Mutations in an antibody Fv modelled against a bacterial phage tail collar domain-containing protein

The target is a phage tail collar domain-containing protein from bacteria, with the sequence: MMVIDEDLEILLGAIYLFPYPFVPKKWLICDGRSLPTAQYEPLFSLLGNTYGGDGKTTFALPNLIGAEPHPNMKYCIAYSGIFPQRP

The starting Fv, numbered sequentially along each chain, is: VH: QVKLQQSGAEFVKAGASVKLSCKTSGYDFDLQLMHWVKQSPGQGLEWIGEIQAEFSYANYNQKFKGKATLTVDKSSSTAYMHLNSLTSEDSAVYYCTSEIGFSSSWGQGTTVTVSS VL: DIELTQSPLSLPVSLGDQASISCTSSQSLLSRNGETDLHWYLQKPGQSPKLLIYTVSKRASGVPDRFSGSGSGTDFTLKISRVEAADLGIYFCSQDTYDEVTFGGGTKLEIK

The predicted pose of the binder on its target:
Amino acid sequence: MMVIDEDLEILLGAIYLFPYPFVPKKWLICDGRSLPTAQYEPLFSLLGNTYGGDGKTTFALPNLIGAEPHPNMKYCIAYSGIFPQRP
Amino acid sequence: QVKLQQSGAEFVKAGASVKLSCKTSGYDFDLQLMHWVKQSPGQGLEWIGEIQAEFSYANYNQKFKGKATLTVDKSSSTAYMHLNSLTSEDSAVYYCTSEIGFSSSWGQGTTVTVSS
Amino acid sequence: DIELTQSPLSLPVSLGDQASISCTSSQSLLSRNGETDLHWYLQKPGQSPKLLIYTVSKRASGVPDRFSGSGSGTDFTLKISRVEAADLGIYFCSQDTYDEVTFGGGTKLEIK
């Protein structure tokens, strides 16, 4: 099936709960930290400064530390992927 | 921006071991994926492996398993690469490099010279 | 094992010329996420490699627009519309599509 790989595409800014002892490539832990906009421009275009930062040179990730159902799991956000289409 | 400062040149005898360091600043080291790359004159660039400081998780190029060991010290924001059983084929410049979003930073390189 | 083959190995030019460098992968670099993690680096004499182009065609911060990348699947090209002295050095393509990183053998851009 020529389109099976498209069914597994990751949307930019998707948040998943991972049980791995590593952070997958192109993902960051949702720990509320501030990020430079210049290095994360696609993600910044979706989040703005909704979770913090000055909205110019910095923005923040959601902080989901402690919301995990198990202490070995982490919520992570994709900073690379298919840009989600707005309705 | 991440700044990567590598340890100084190494001049060692065949059969010895060496531990190279890569100190980071200006970046949260716990999020950083650190790569190590070998550059030898006639072979270009070879990826040795990567290490994720958050979990001390390392992934190696199969060619370098048993040769290289990657570690991190979170308290000093320093990544290390240990090379064992050195031969003249290990003489090269070794770089650490990190990826931060859609940019990358490279250390200045550490030259290792292995004498017979 | 994904091999990257660059062509040519040496590219002598005059300042102001257009330059074109090829990178061919032994297998498709289109990941399941729809991304193509093919990058270009420039290593100037005596310096570390520096990122020039990421994800096929996107210029890294501070890279002039005379540099452009293109391609898909297995075949990729870096073009320099007007070569300047600051552009001289060795160009490497790289990929990190799966759990490995590989580099092309390099293309030396040098003055005729």

None of these antibodies has been made or tested, and all structures and binding effects are computed predictions.

The first mutant, light-chain N33R, ranks about level with the starting sequence. Asn33 in CDR-L1 only grazes target Leu8, Glu9, Ile10 and Ile82. Arginine packs against Ile10 and the pose shifts, but the new charge finds no salt-bridge partner. The starting design remains the parent sequence, the best so far, on which the next mutant is built.

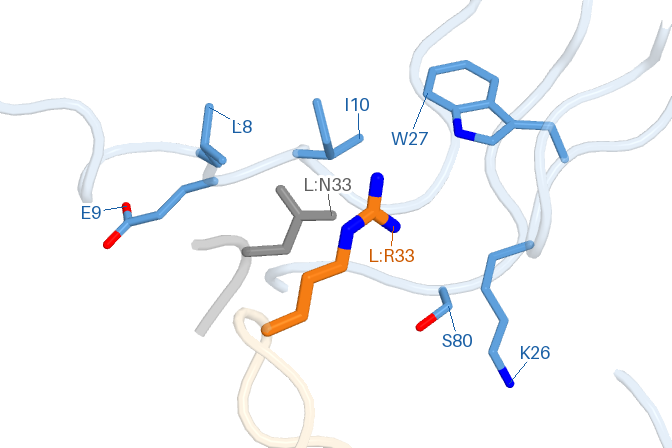
Light-chain N33R near target Ile10, Lys26 and Trp27, with the old side chain in gray, the new one in orange and target residues in blue. Here and below, any dashes link polar atoms that lie close in one sampled model; the discussion ignores those that don't recur across predictions.

Combining heavy-chain Q52M with light-chain N33Y leaves predicted affinity essentially unchanged. Tyr33 packs against target Ile10, Lys26, Trp27, Ser80 and Gly81 and hydrogen bonds to Trp27. In CDR-H2, Met52 still touches target Val23 but loses glutamine's packing on Phe22 and its hydrogen bond to the Val23 backbone. A light-chain gain may offset a heavy-chain loss, although the pair cannot show this. Neither mutation is kept.

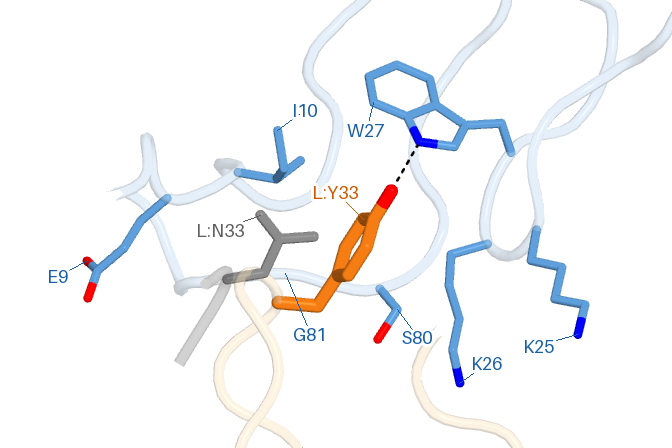
Light-chain N33Y among target Ile10, Lys26, Trp27, Ser80 and Gly81.

With heavy-chain I100V, computed binding goes up. Ile100 in CDR-H3 packs on target Tyr40, whereas valine, shorter by one carbon, contacts both Gln39 and Tyr40. Heavy-chain Tyr27 and Leu31 gain packing on target Pro36 and Leu35, respectively, while heavy-chain Gln52 and Glu54 lose theirs. The smaller side chain may let CDR-H3 and CDR-H1 settle closer to the target. I100V enters the parent sequence.

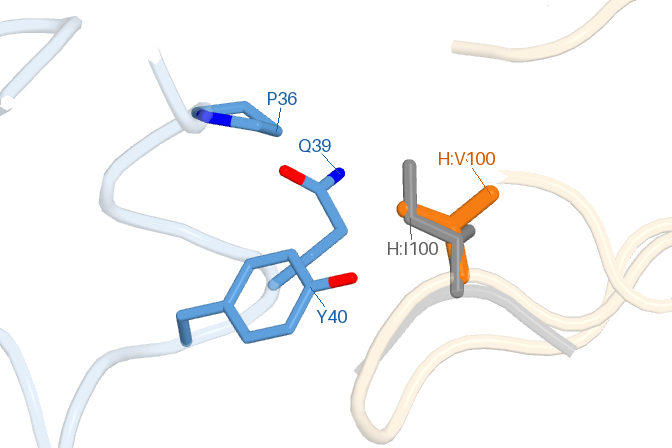
Heavy-chain I100V beside target Pro36, Gln39 and Tyr40.

Light-chain E100P has no appreciable effect on the ranking. Neither glutamate nor proline makes a lasting target contact from this CDR-L3 position, which probably explains why losing the charge and restricting the backbone matter so little. Glu100 stays.

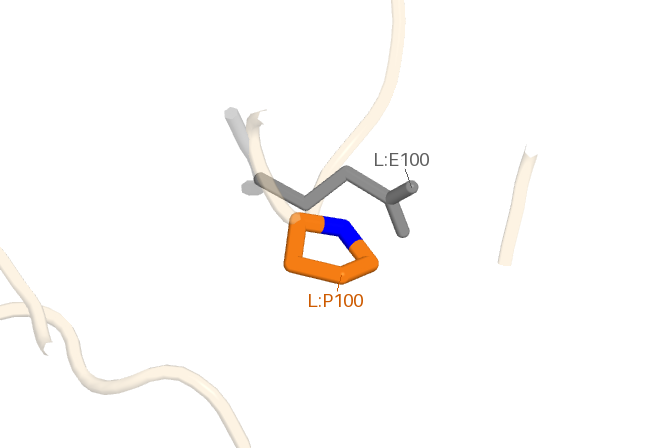
Light-chain E100P, with no target residue close enough to be drawn.

Predicted affinity also holds steady with heavy-chain E54R. Glu54 in CDR-H2 forms a salt bridge with target Arg33 but lies close to the like-charged Asp31. Arginine reverses the arrangement, pairing with Asp31 and lying close to Arg33, while heavy-chain Asp28 picks up a salt bridge to Arg33. Because the target presents opposite charges side by side, either residue appears to get both an attraction and a repulsion. The parent sequence is unchanged.

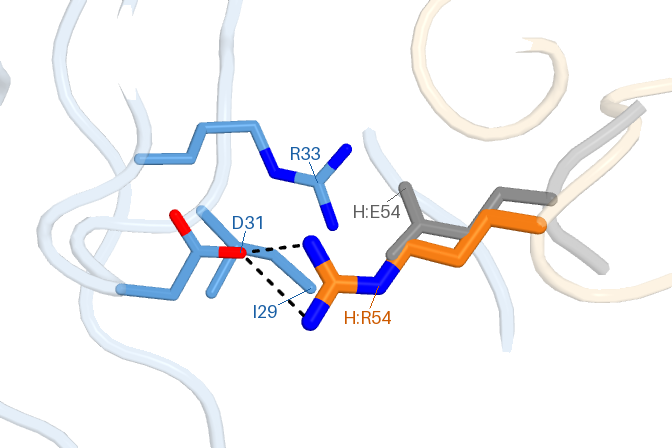
Heavy-chain E54R facing target Ile29, Asp31 and Arg33.

The mutant carrying heavy-chain G101Y and light-chain E35R ranks far lower. In the parent sequence, the backbone of Gly101 in CDR-H3 hydrogen bonds to target Tyr40, and Glu35 in CDR-L1 lightly touches target Ser80 and Gly81. The mutant cannot be placed reliably on the target, so its contacts are unknown. A ring in place of glycine could crowd the interface, and the charge reversal could be unfavorable near target Lys26, but this mutant does not separate the two. Both are discarded.

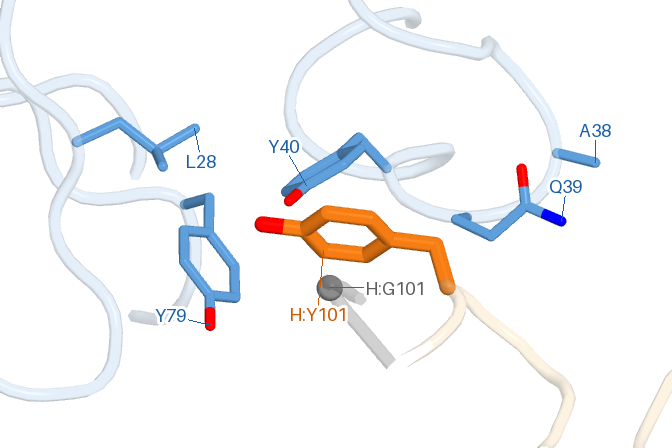
Heavy-chain G101Y laid onto the parent's pose, near target Ala38, Gln39, Tyr40 and Tyr79.

For heavy-chain G101L alone, computed binding goes down sharply. Again no dependable pose emerges, so replacing this glycine can be enough to disrupt the modelled complex. The leucine and tyrosine results both suggest that the close backbone approach to target Tyr40 leaves no room for a large side chain, or needs a conformation that glycine adopts most easily. Gly101 is retained.

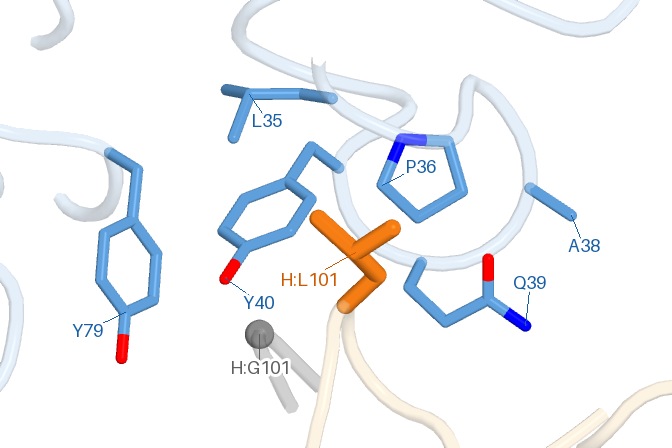
Heavy-chain G101L laid onto the parent's pose, near target Leu35, Pro36, Gln39 and Tyr40.

When heavy-chain E54R is paired with light-chain N33H, predicted affinity increases. In the current parent sequence, light-chain Asn33 packs on target Ile10 and Gly81 and hydrogen bonds to Ser80. Histidine packs on Ile10, Lys26, Trp27 and Ser80, hydrogen bonds to the Ser80 backbone, and forms a backbone-to-backbone hydrogen bond with Ile82. Heavy-chain Arg54 makes the same charge exchange as before and also packs on target Ile29.

Since E54R alone was neutral on this parent, the gain points to histidine, either by itself or together with the arginine. Its compact, polar ring may suit a site that offers both packing surface and backbone partners. Ring packing does not guarantee a gain, however, as the earlier mutant with tyrosine here showed none. Both mutations are carried forward.

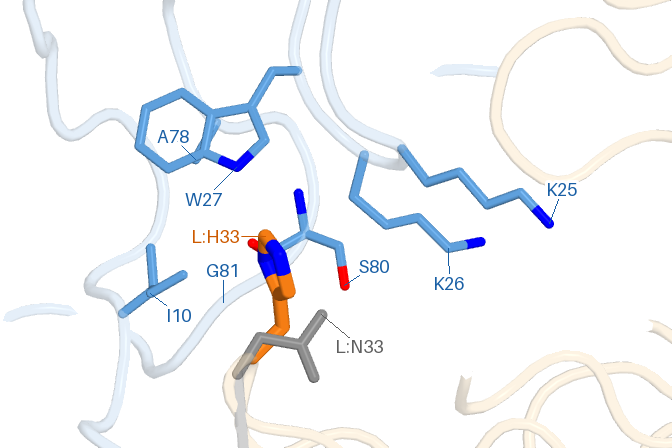
Light-chain N33H among target Ile10, Lys26, Trp27 and Ser80.

Heavy-chain Y27L together with heavy-chain F102Y ranks higher than the parent sequence. Leu27 in CDR-H1 preserves the packing on target Pro36 but gives up tyrosine's hydrogen bond to the Ser34 backbone. In CDR-H3, Tyr102 keeps the backbone hydrogen bond with target Gln39 and the packing on Pro42 and Tyr79, and it hydrogen bonds to Ser80, which phenylalanine only packed against. Light-chain Glu35 also gains a hydrogen bond to Ser80, while the light-chain His33 bond to Ile82 and the heavy-chain Arg54 packing on Ile29 disappear. Better polar pairing around Ser80 is a plausible reason for the gain, but neither mutation is tested alone. Both join the parent sequence.

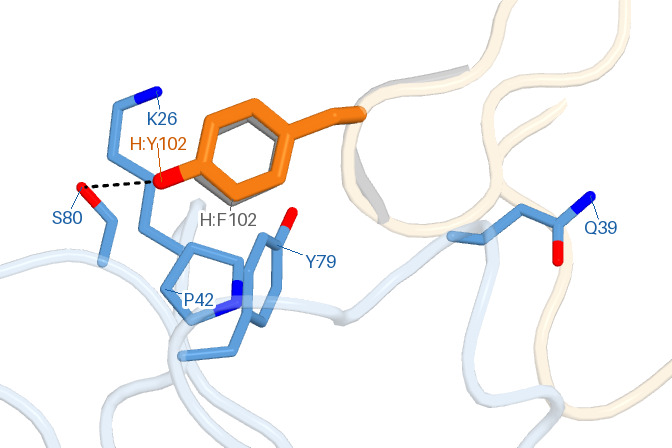
Heavy-chain F102Y beside target Gln39, Pro42, Tyr79 and Ser80.

The ranking barely moves with heavy-chain D28P. Asp28 in CDR-H1 packs against target Arg33 and forms a salt bridge with it, whereas proline only brushes that residue. The salt bridge thus appears dispensable, perhaps because heavy-chain Asp30 lies near the same arginine. The mutation is not adopted.

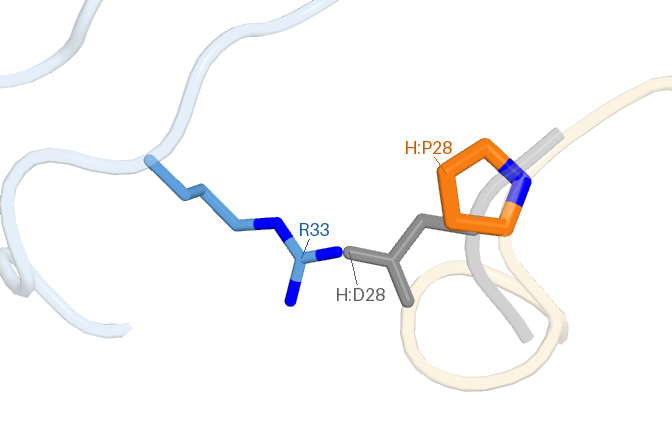
Heavy-chain D28P next to target Arg33.

Heavy-chain D28N with heavy-chain Y57I causes a large decrease in predicted affinity. Asn28 loses the salt bridge to target Arg33 and holds no stable contact, while Ile57 in CDR-H2 packs on target Phe22 as tyrosine did. Proline at position 28 lost the same salt bridge without penalty, so suspicion falls on Y57I, whose branched side chain may be a poor substitute for a flat ring against Phe22. The contacts alone do not explain so large a drop, and an effect of asparagine cannot be excluded. Both mutations are dropped.

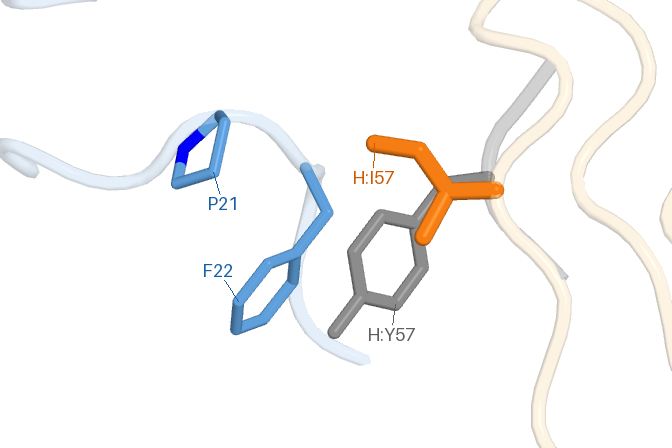
Heavy-chain Y57I against target Pro21 and Phe22.

The heavy-chain L31W mutant ranks worse. Leu31 in CDR-H1 packs on target Arg33 and Leu35, and tryptophan keeps these contacts while extending to Leu28 and Leu61. The added hydrophobic contact does not account for the decline, though the bulky indole may fit only with some strain. Leucine remains in the parent sequence.

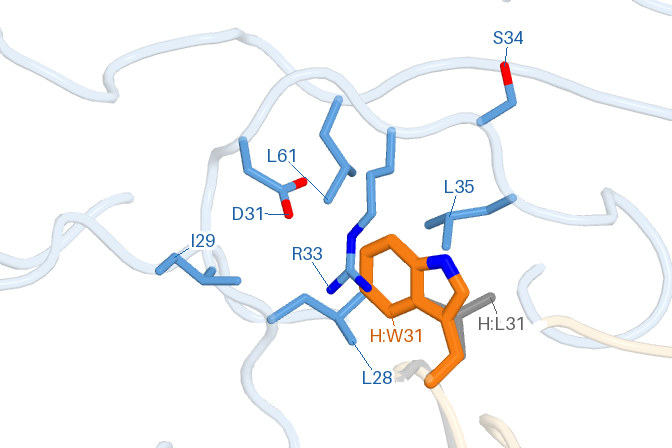
Heavy-chain L31W among target Leu28, Arg33, Leu35 and Leu61.

Computed binding stays about the same with heavy-chain L27V. The shorter valine no longer holds leucine's contact with target Pro36, which suggests that this packing contributes little. Leu27 is kept.

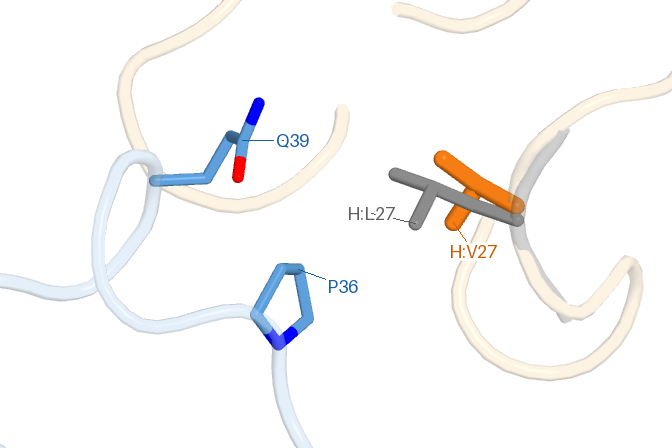
Heavy-chain L27V near target Pro36 and Gln39.

A mutant with heavy-chain R54Q and heavy-chain V100T ranks alongside the parent sequence. Gln54 only skims target Ile29, Asp31 and Arg33, giving up both the attraction to Asp31 and the repulsion from Arg33. Thr100, similar in shape to valine, preserves the packing on target Gln39 and Tyr40. Elsewhere, light-chain His33 regains its backbone bond with target Ile82, and heavy-chain Leu27 loses contact with Pro36. The result is consistent with balanced charge effects at position 54 and with size mattering more than polarity at position 100. Neither mutation is carried forward.

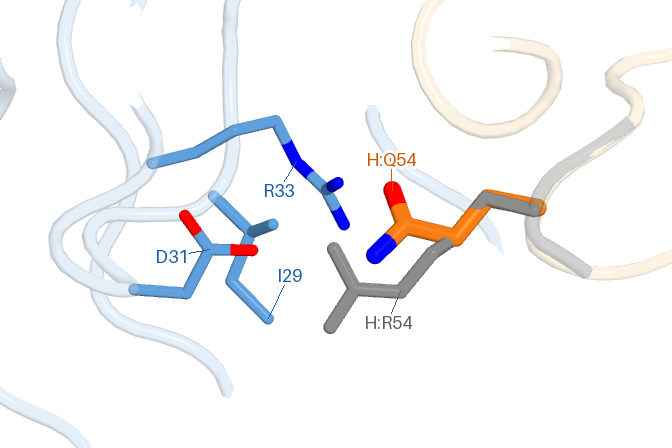
Heavy-chain R54Q facing target Ile29, Asp31 and Arg33.

Heavy-chain F55V increases predicted affinity. Phe55 in CDR-H2 packs on target Val23 and Lys74, and valine keeps only the Val23 contact. Its neighbors gain, however, with heavy-chain Arg54 packing on target Ile29 again and heavy-chain Tyr57 reaching Pro21. Removing the ring may allow the loop as a whole to fit more closely. F55V becomes part of the parent sequence.

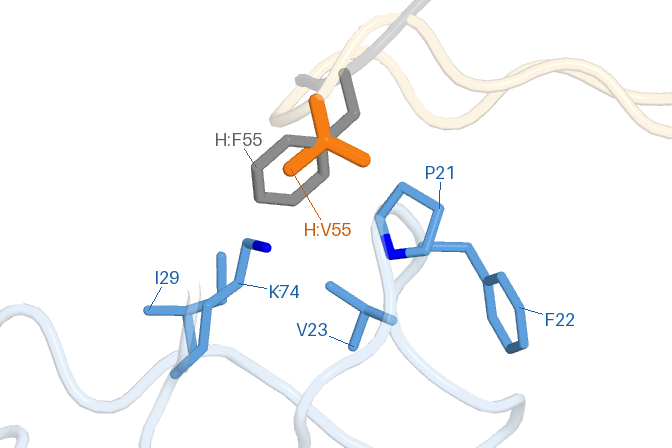
Heavy-chain F55V near target Pro21, Phe22, Val23, Ile29 and Lys74.

Introducing heavy-chain D30A and heavy-chain Y57F makes little difference to computed binding. Ala30 in CDR-H1 still packs on target Arg33 but cannot form aspartate's salt bridge, a loss that heavy-chain Asp28 may cushion. Phe57 packs on target Pro21 and Phe22 just as tyrosine does, suggesting that the ring matters more than the hydroxyl. The parent sequence stands.

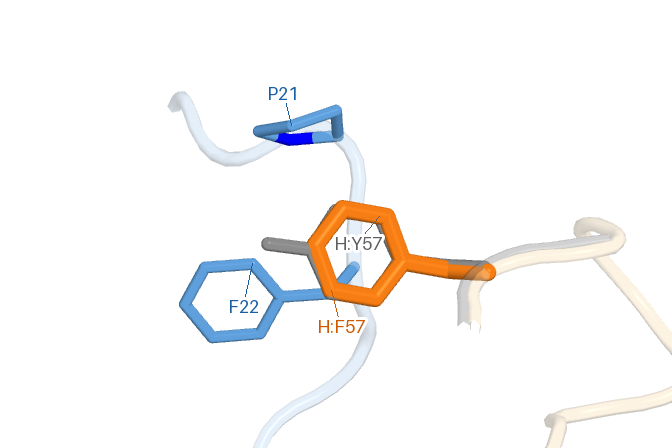
Heavy-chain Y57F against target Pro21 and Phe22.

The best design overall carries heavy-chain Y27L, E54R, F55V, I100V and F102Y with light-chain N33H. It ranks far better than the starting Fv, and its interface is modelled with confidence. Its sequence is: VH: QVKLQQSGAEFVKAGASVKLSCKTSGLDFDLQLMHWVKQSPGQGLEWIGEIQARVSYANYNQKFKGKATLTVDKSSSTAYMHLNSLTSEDSAVYYCTSEVGYSSSWGQGTTVTVSS VL: DIELTQSPLSLPVSLGDQASISCTSSQSLLSRHGETDLHWYLQKPGQSPKLLIYTVSKRASGVPDRFSGSGSGTDFTLKISRVEAADLGIYFCSQDTYDEVTFGGGTKLEIK

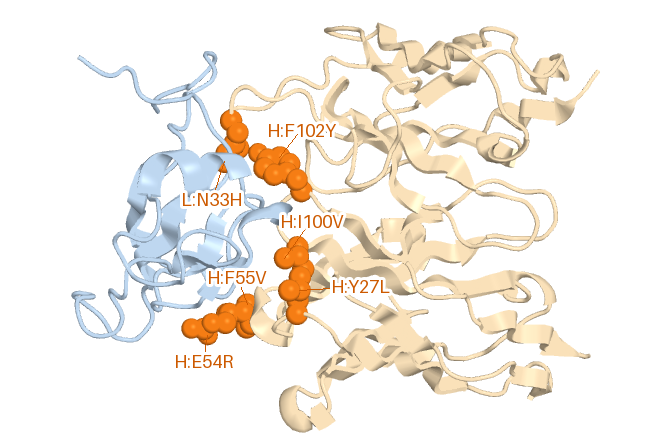
The final complex, with the target in pale blue, the Fv in pale orange and side chains that differ from the start as orange spheres.

The predictions favor a CDR-H3 that lies close against target Gln39, Tyr40 and Pro42, with a small branched residue at heavy-chain position 100, glycine at 101 and an aromatic ring at 102, where tyrosine can hydrogen bond to Ser80. In the light chain, the best design sets His33 against target Ile10, Lys26, Trp27 and Ser80, supported by Arg32 on Ile10, Glu35 on Ser80 and a salt bridge from Asp37 to Lys26. The hydrophobic stretch from target Pro21 to Val23 appears to prefer valine over phenylalanine at heavy-chain position 55 and a ring at 57, with heavy-chain Gln52 bonding to the Val23 backbone.

The charged patch at target Asp31 and Arg33 is more permissive in these models. Heavy-chain position 54 accepts acidic, basic or neutral polar residues, and either heavy-chain Asp28 or Asp30 can give up its salt bridge, although losing both is untested. The predictions argue against a large side chain at heavy-chain position 101, tryptophan in place of heavy-chain Leu31 and, less certainly, loss of the ring at heavy-chain position 57. At heavy-chain positions 31, 55 and 100 alike, they favor a modest aliphatic side chain over the larger one it was compared with.